Client: How does a minibinder grip a site where greasy side chains lie among charged and polar ones? The target is a flavin reductase-like domain-containing protein from Pseudomonadota.

Target sequence: MTALSRVAGRTSGSARFKLGMRSLVGGVTVIGAHGTDGHPVGLTATAVSSLSADPPSLLVCVNRQSTIAAALVAGAAFSVNVLTEAQTDVAQAFGGQRPVRGTSRFAFGNWLRSADSEVPLLHGCRVAFECVVADLHDWATHHIVIGTVADIHFFDAEAGPLAYADGEYKVIRPLTPGT

Starting binder: MSEFEKLKKEFKEMMKSFGKLIYEVEVEDLEELIIVLEALLKNNDFTPEEKKEIKELLEKVKKAYAKE

In silico complex, binder last:
Amino acid sequence: MTALSRVAGRTSGSARFKLGMRSLVGGVTVIGAHGTDGHPVGLTATAVSSLSADPPSLLVCVNRQSTIAAALVAGAAFSVNVLTEAQTDVAQAFGGQRPVRGTSRFAFGNWLRSADSEVPLLHGCRVAFECVVADLHDWATHHIVIGTVADIHFFDAEAGPLAYADGEYKVIRPLTPGT
Amino acid sequence: MSEFEKLKKEFKEMMKSFGKLIYEVEVEDLEELIIVLEALLKNNDFTPEEKKEIKELLEKVKKAYAKE
């Protein structure tokens, strides 16, 4: 850590930025959608934020070159599946950290098809938000996708969440330990 | 038919007979098929008999992969 910090002080701005962003803990999700070819697509993401409670809205930031970016157009349905600490293999499959691609990634996890929108929903995740793209903004390499929340599926909200920080997956513990 | 194509066909027929995947899973090589089969073994929806079939196919695929 200390030696890495000294090296980071001499790297390019992009590499230094990525290193700094590792200090920001993120909740791990998988975004699911239907691809333009009708097959499911998904992407591991931590760039997810609550936006409004009225109407219920969130945002996600996706790389424009990701396979899911083409599916996230105005009016399209998508899901945000909040992972448990037991679903690290799912996060890795949809994050490109395993040698799986396309629909083979969906062998990781127990996926359901929404009755209303047919988007992929991850059974056994903490909560899945079923969303509709309301607005899109382009910035540099990414889209900011604003989604209204059409439905919420509480599968296992009591399970511990999966976090990402310092370049690795982590579990979360209370600030004040129980007795 | 290549050994990969034979094993891929066996995989598809096995999964069709189980009737539990809602998405068709496409694999492109033996390594990917190993990884998919290992992921499916973690799925608690399969019966002990189905898991036995998955394990048997996994061993066939591992043997084929080792010969590459």

Consultant: It has to cover nonpolar surface while giving polar groups partners to replace the water they lose. All structures and binding effects here are computed, and none is measured. Each design is compared with its parent, the best binder so far.

Client: What do Y23F and E26F do in the binder's loop?

Consultant: They are predicted to diminish binding greatly. In the parent, Tyr23 rests against target Pro40, Phe106, Trp111, Arg113 and Pro120, while Glu26's backbone hydrogen-bonds to target Thr103. The variant loses a hydroxyl and a charge and has no reliable placement, so neither swap can be singled out.

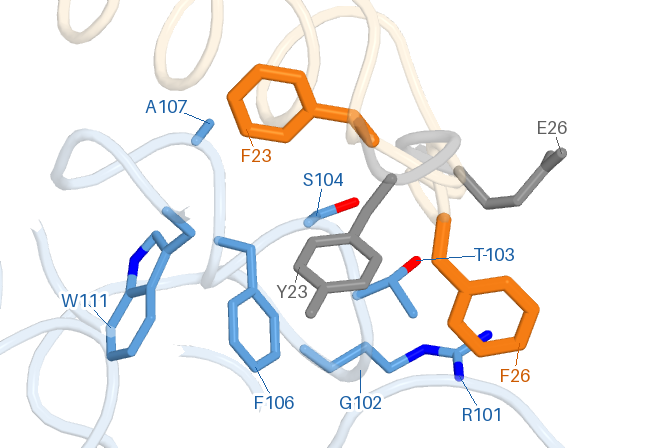
Y23F and E26F near target Thr103, Phe106 and Trp111, with old side chains gray, new ones orange and target residues blue. In every panel, a dashed line is a polar contact in that particular model; some don't hold up in repeat predictions, and the text doesn't count them.

Client: And V27Q, further along?

Consultant: The predicted effect is strongly negative. Binder Val27 only grazes target Ser104, yet with glutamine the docking becomes uncertain. That faint contact doesn't explain the loss.

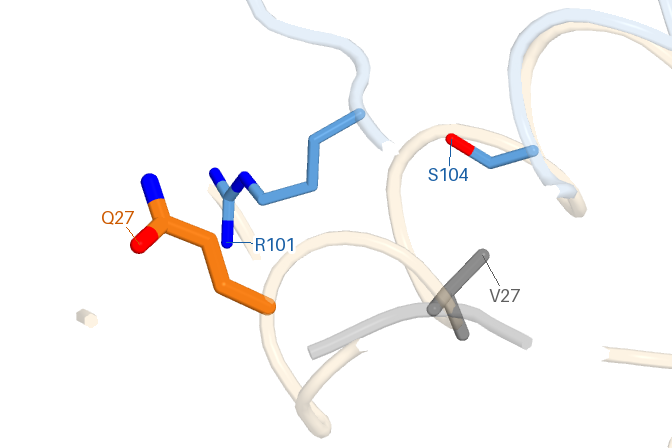
V27Q overlaid on the parent's pose, near target Arg101 and Ser104.

Client: What about K9A in the first helix, with I22Q in the loop?

Consultant: The pair is predicted to boost binding and becomes the parent. Position 9 has no lasting target contact either way. Ile22 lies against target Trp111, Leu112 and Arg113; glutamine keeps the Leu112 contact and the backbone hydrogen bond to Arg113, and adds a bond to that arginine's backbone. Binder Tyr23 also gains a bond to target Glu118's backbone, though some packing on target Phe106 and Arg101 goes. The added polar pairing may help, but neither swap appears alone.

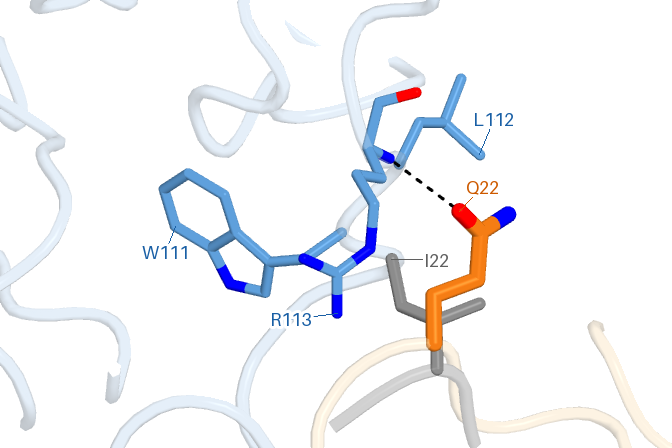
I22Q beside target Trp111, Leu112 and Arg113.

Client: How does E32L fare in the second helix?

Consultant: It is predicted to destabilize the complex severely. Binder Glu32 touches target Val100 and hydrogen-bonds to Ser104 and the Arg101 backbone. Leucine's side chain cannot make those bonds, which probably explains why no clear binding mode remains.

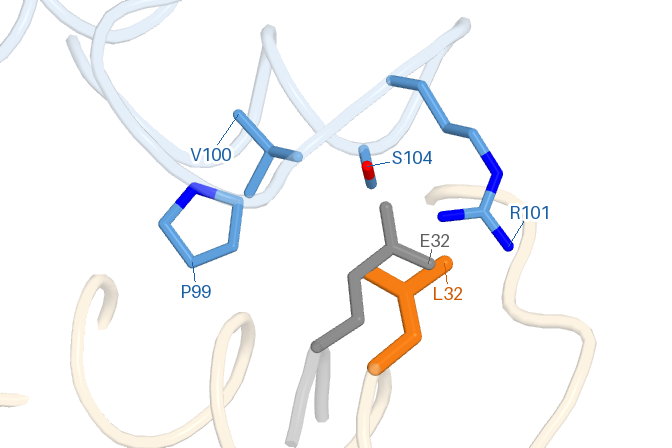
E32L among target Val100, Arg101 and Ser104.

Client: And V36S, a turn later?

Consultant: It is predicted to be very harmful. Binder Val36 sits against target Ser104 and Ala107, and the serine variant finds no dependable fit. A smaller, polar side chain likely covers this patch poorly.

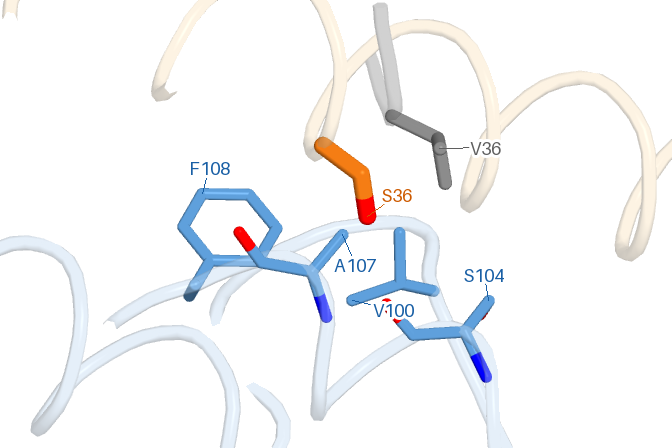
V36S superimposed on the parent's pose, facing target Ser104 and Ala107.

Client: What happens with E24I and E26A in the loop?

Consultant: They are predicted to diminish binding sharply. Both glutamates bond to target Thr103 through their backbones, and the variant cannot be placed with confidence. The new residues retain those backbone groups, so altered loop shape or lost charge may be responsible.

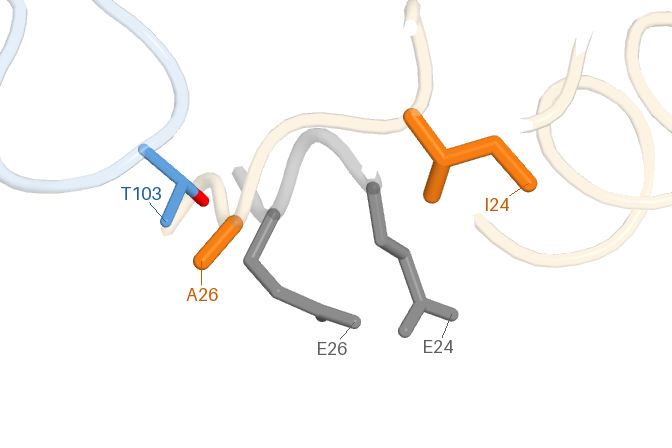
E24I and E26A laid over the parent's pose, near target Thr103.

Client: Suppose E24L comes with E32D?

Consultant: The predicted effect is strongly negative, with no settled arrangement. Aspartate keeps binder Glu32's charge but may be too short to reach target Arg101 and Ser104. Leucine at 24 could equally disturb the loop beside target Thr103.

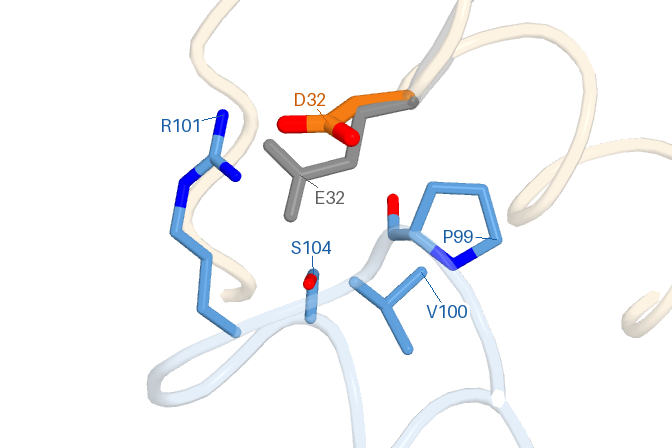
E32D overlaid on the parent's pose, by target Arg101 and Ser104.

Client: How about E26M with E31K?

Consultant: They are predicted to destabilize the complex greatly, leaving its geometry unresolved. In the parent, Glu26 bonds to target Thr103 and helical Glu31 leans on target Pro99. Removing one negative charge and reversing another may be unfavorable near target Arg101.

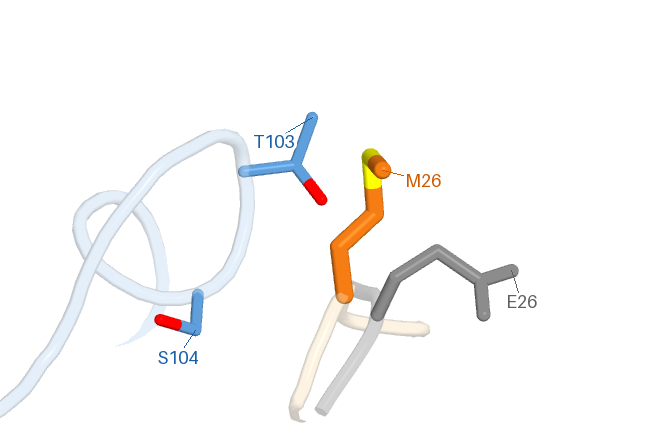
E26M superimposed on the parent's pose, beside target Thr103 and Ser104.

Client: And E26Y with K42S?

Consultant: This design is predicted to be very harmful to binding. Serine cannot replace the salt bridge from Lys42, in the binder's second helix, to target Asp89, and tyrosine adds bulk near target Thr103. No trustworthy pose emerges, and either swap could be the cause.

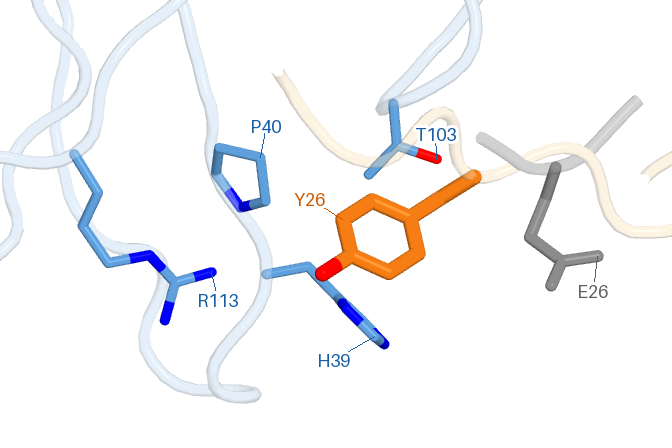
E26Y with target His39, Pro40, Thr103 and Arg113.

Client: What comes of Y23R and L40E?

Consultant: The predicted effect is large and negative, and the docking is uncertain. Arginine replaces an aromatic ring with positive charge beside target Arg113. Glutamate puts a charge where Leu40, in the binder's second helix, covers target Ala107. Both plausibly spoil nonpolar contacts.

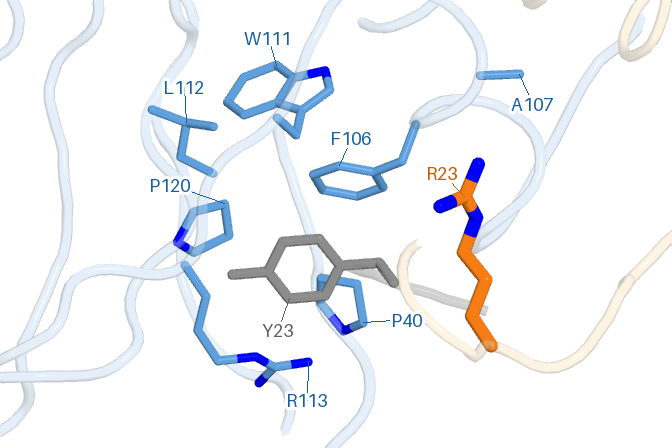
Y23R laid over the parent's pose, among target Pro40, Trp111, Arg113 and Pro120.

Client: What about Y23W with N44E?

Consultant: They are predicted to stabilize the complex, and both carry forward. Tryptophan keeps tyrosine's contacts with target Pro40, Arg113 and Pro120, and trades Trp111 for Leu112. The bond to target Glu118 goes, and binder Gln22 exchanges its added bond to Arg113 for packing. The broader ring may suit these proline and arginine surfaces. Loop position 44 makes no persistent contact before or after, although its contribution can't be excluded.

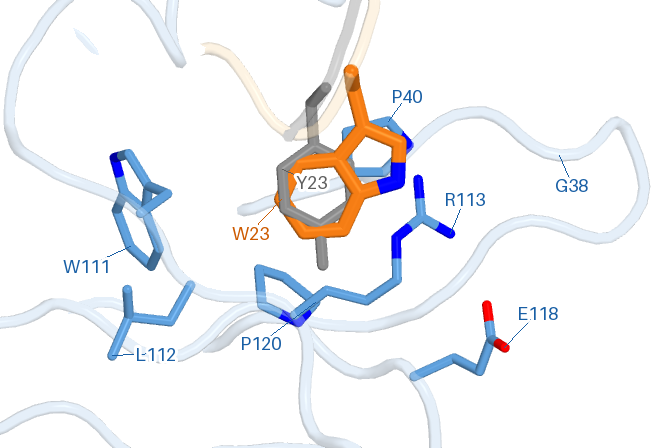
Y23W amid target Pro40, Leu112, Arg113 and Pro120.

Client: And N43A, in the loop after the second helix?

Consultant: It is predicted to diminish binding greatly. Binder Asn43 only brushes target Gly109 and Asn110, and alanine still brushes Asn110. However, binder Asp45 loses its hydrogen bond to Asn110, even as Trp23 picks up target Trp111. Asparagine may hold the loop in a shape that positions its neighbor.

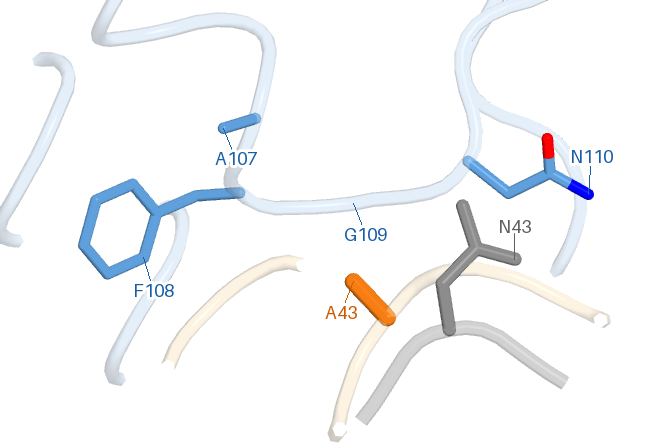
N43A near target Gly109 and Asn110.

Client: How do V25A and N43H fare?

Consultant: They are predicted to be very harmful, with no convincing placement. Alanine trims binder Val25, a loop residue touching target Ser104, while histidine replaces the asparagine near target Asn110. Lost packing, a disturbed loop or both could account for it.

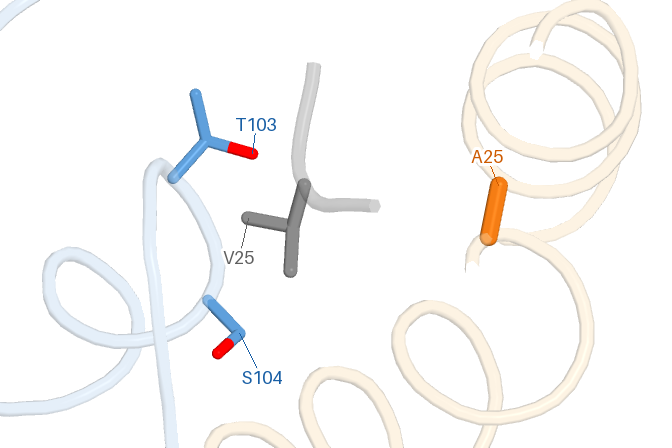
V25A overlaid on the parent's pose, by target Thr103 and Ser104.

Client: What of E31R and A39V in the second helix?

Consultant: The predicted effect is negative. Arg31 lies against target Pro99, which this parent's glutamate only skims, and Val39 keeps alanine's contacts with target Ala107 and Phe108. Despite gains elsewhere, binder Val36 loses target Ser104, Leu40 loses Ala107, and Lys42 loses its bridge to Asp89. The bulkier valine may shift the helix, though the charge reversal could also matter.

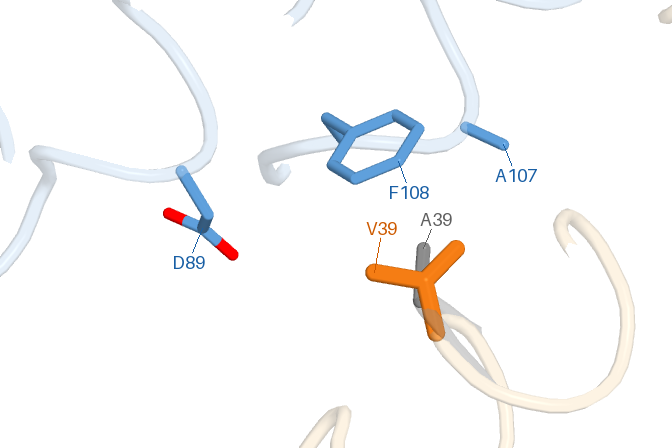
A39V with target Asp89, Ala107 and Phe108.

Client: And I35A, in the same helix?

Consultant: It is predicted to be helpful and is kept. Binder Ile35 touches target Pro99, Val100 and Phe108, whereas alanine reaches only Pro99. Reduced contact doesn't explain a gain; perhaps the helix seats more easily with a small, helix-favoring residue.

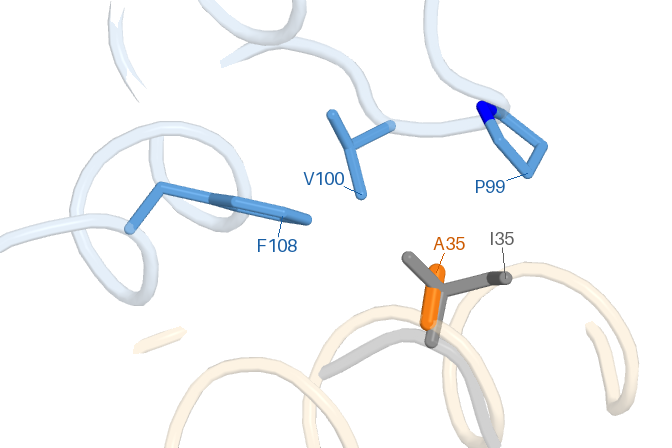
I35A facing target Pro99, Val100 and Phe108.

Client: Which design is best overall?

Consultant: The one carrying K9A, I22Q, Y23W, I35A and N44E, which together are predicted to boost binding greatly over the start.

Final sequence: MSEFEKLKAEFKEMMKSFGKLQWEVEVEDLEELIAVLEALLKNEDFTPEEKKEIKELLEKVKKAYAKE

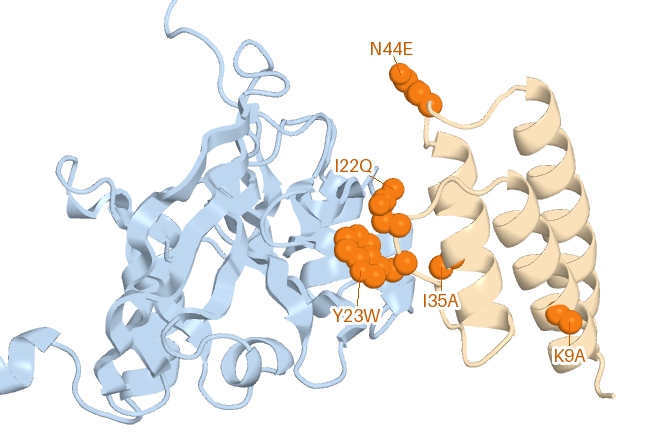
The final complex, with the target pale blue, the binder pale orange and side chains changed from the start as orange spheres.

Client: So what does this target want from a binder?

Consultant: The predictions favor a loop with glutamine at 22 and tryptophan at 23 against target Leu112 and Arg113, with the ring also reaching Pro40 and Pro120. Along the second helix they favor glutamate at 32 for target Arg101 and Ser104, a small residue at 35 and nonpolar valine at 36, followed by asparagine at loop position 43.

The best model also keeps binder Val25, Ala39 and Leu40 for packing, salt bridges from Asp29 to target Arg101 and Lys42 to target Asp89, and Asp45's bond to target Asn110. The predictions discourage leucine at 32, serine at 36 and alanine at 43. On the weaker evidence of paired swaps, they also argue against removing the acids at 24 and 26, adding positive charge at 23 or 31, enlarging 39 or charging 40.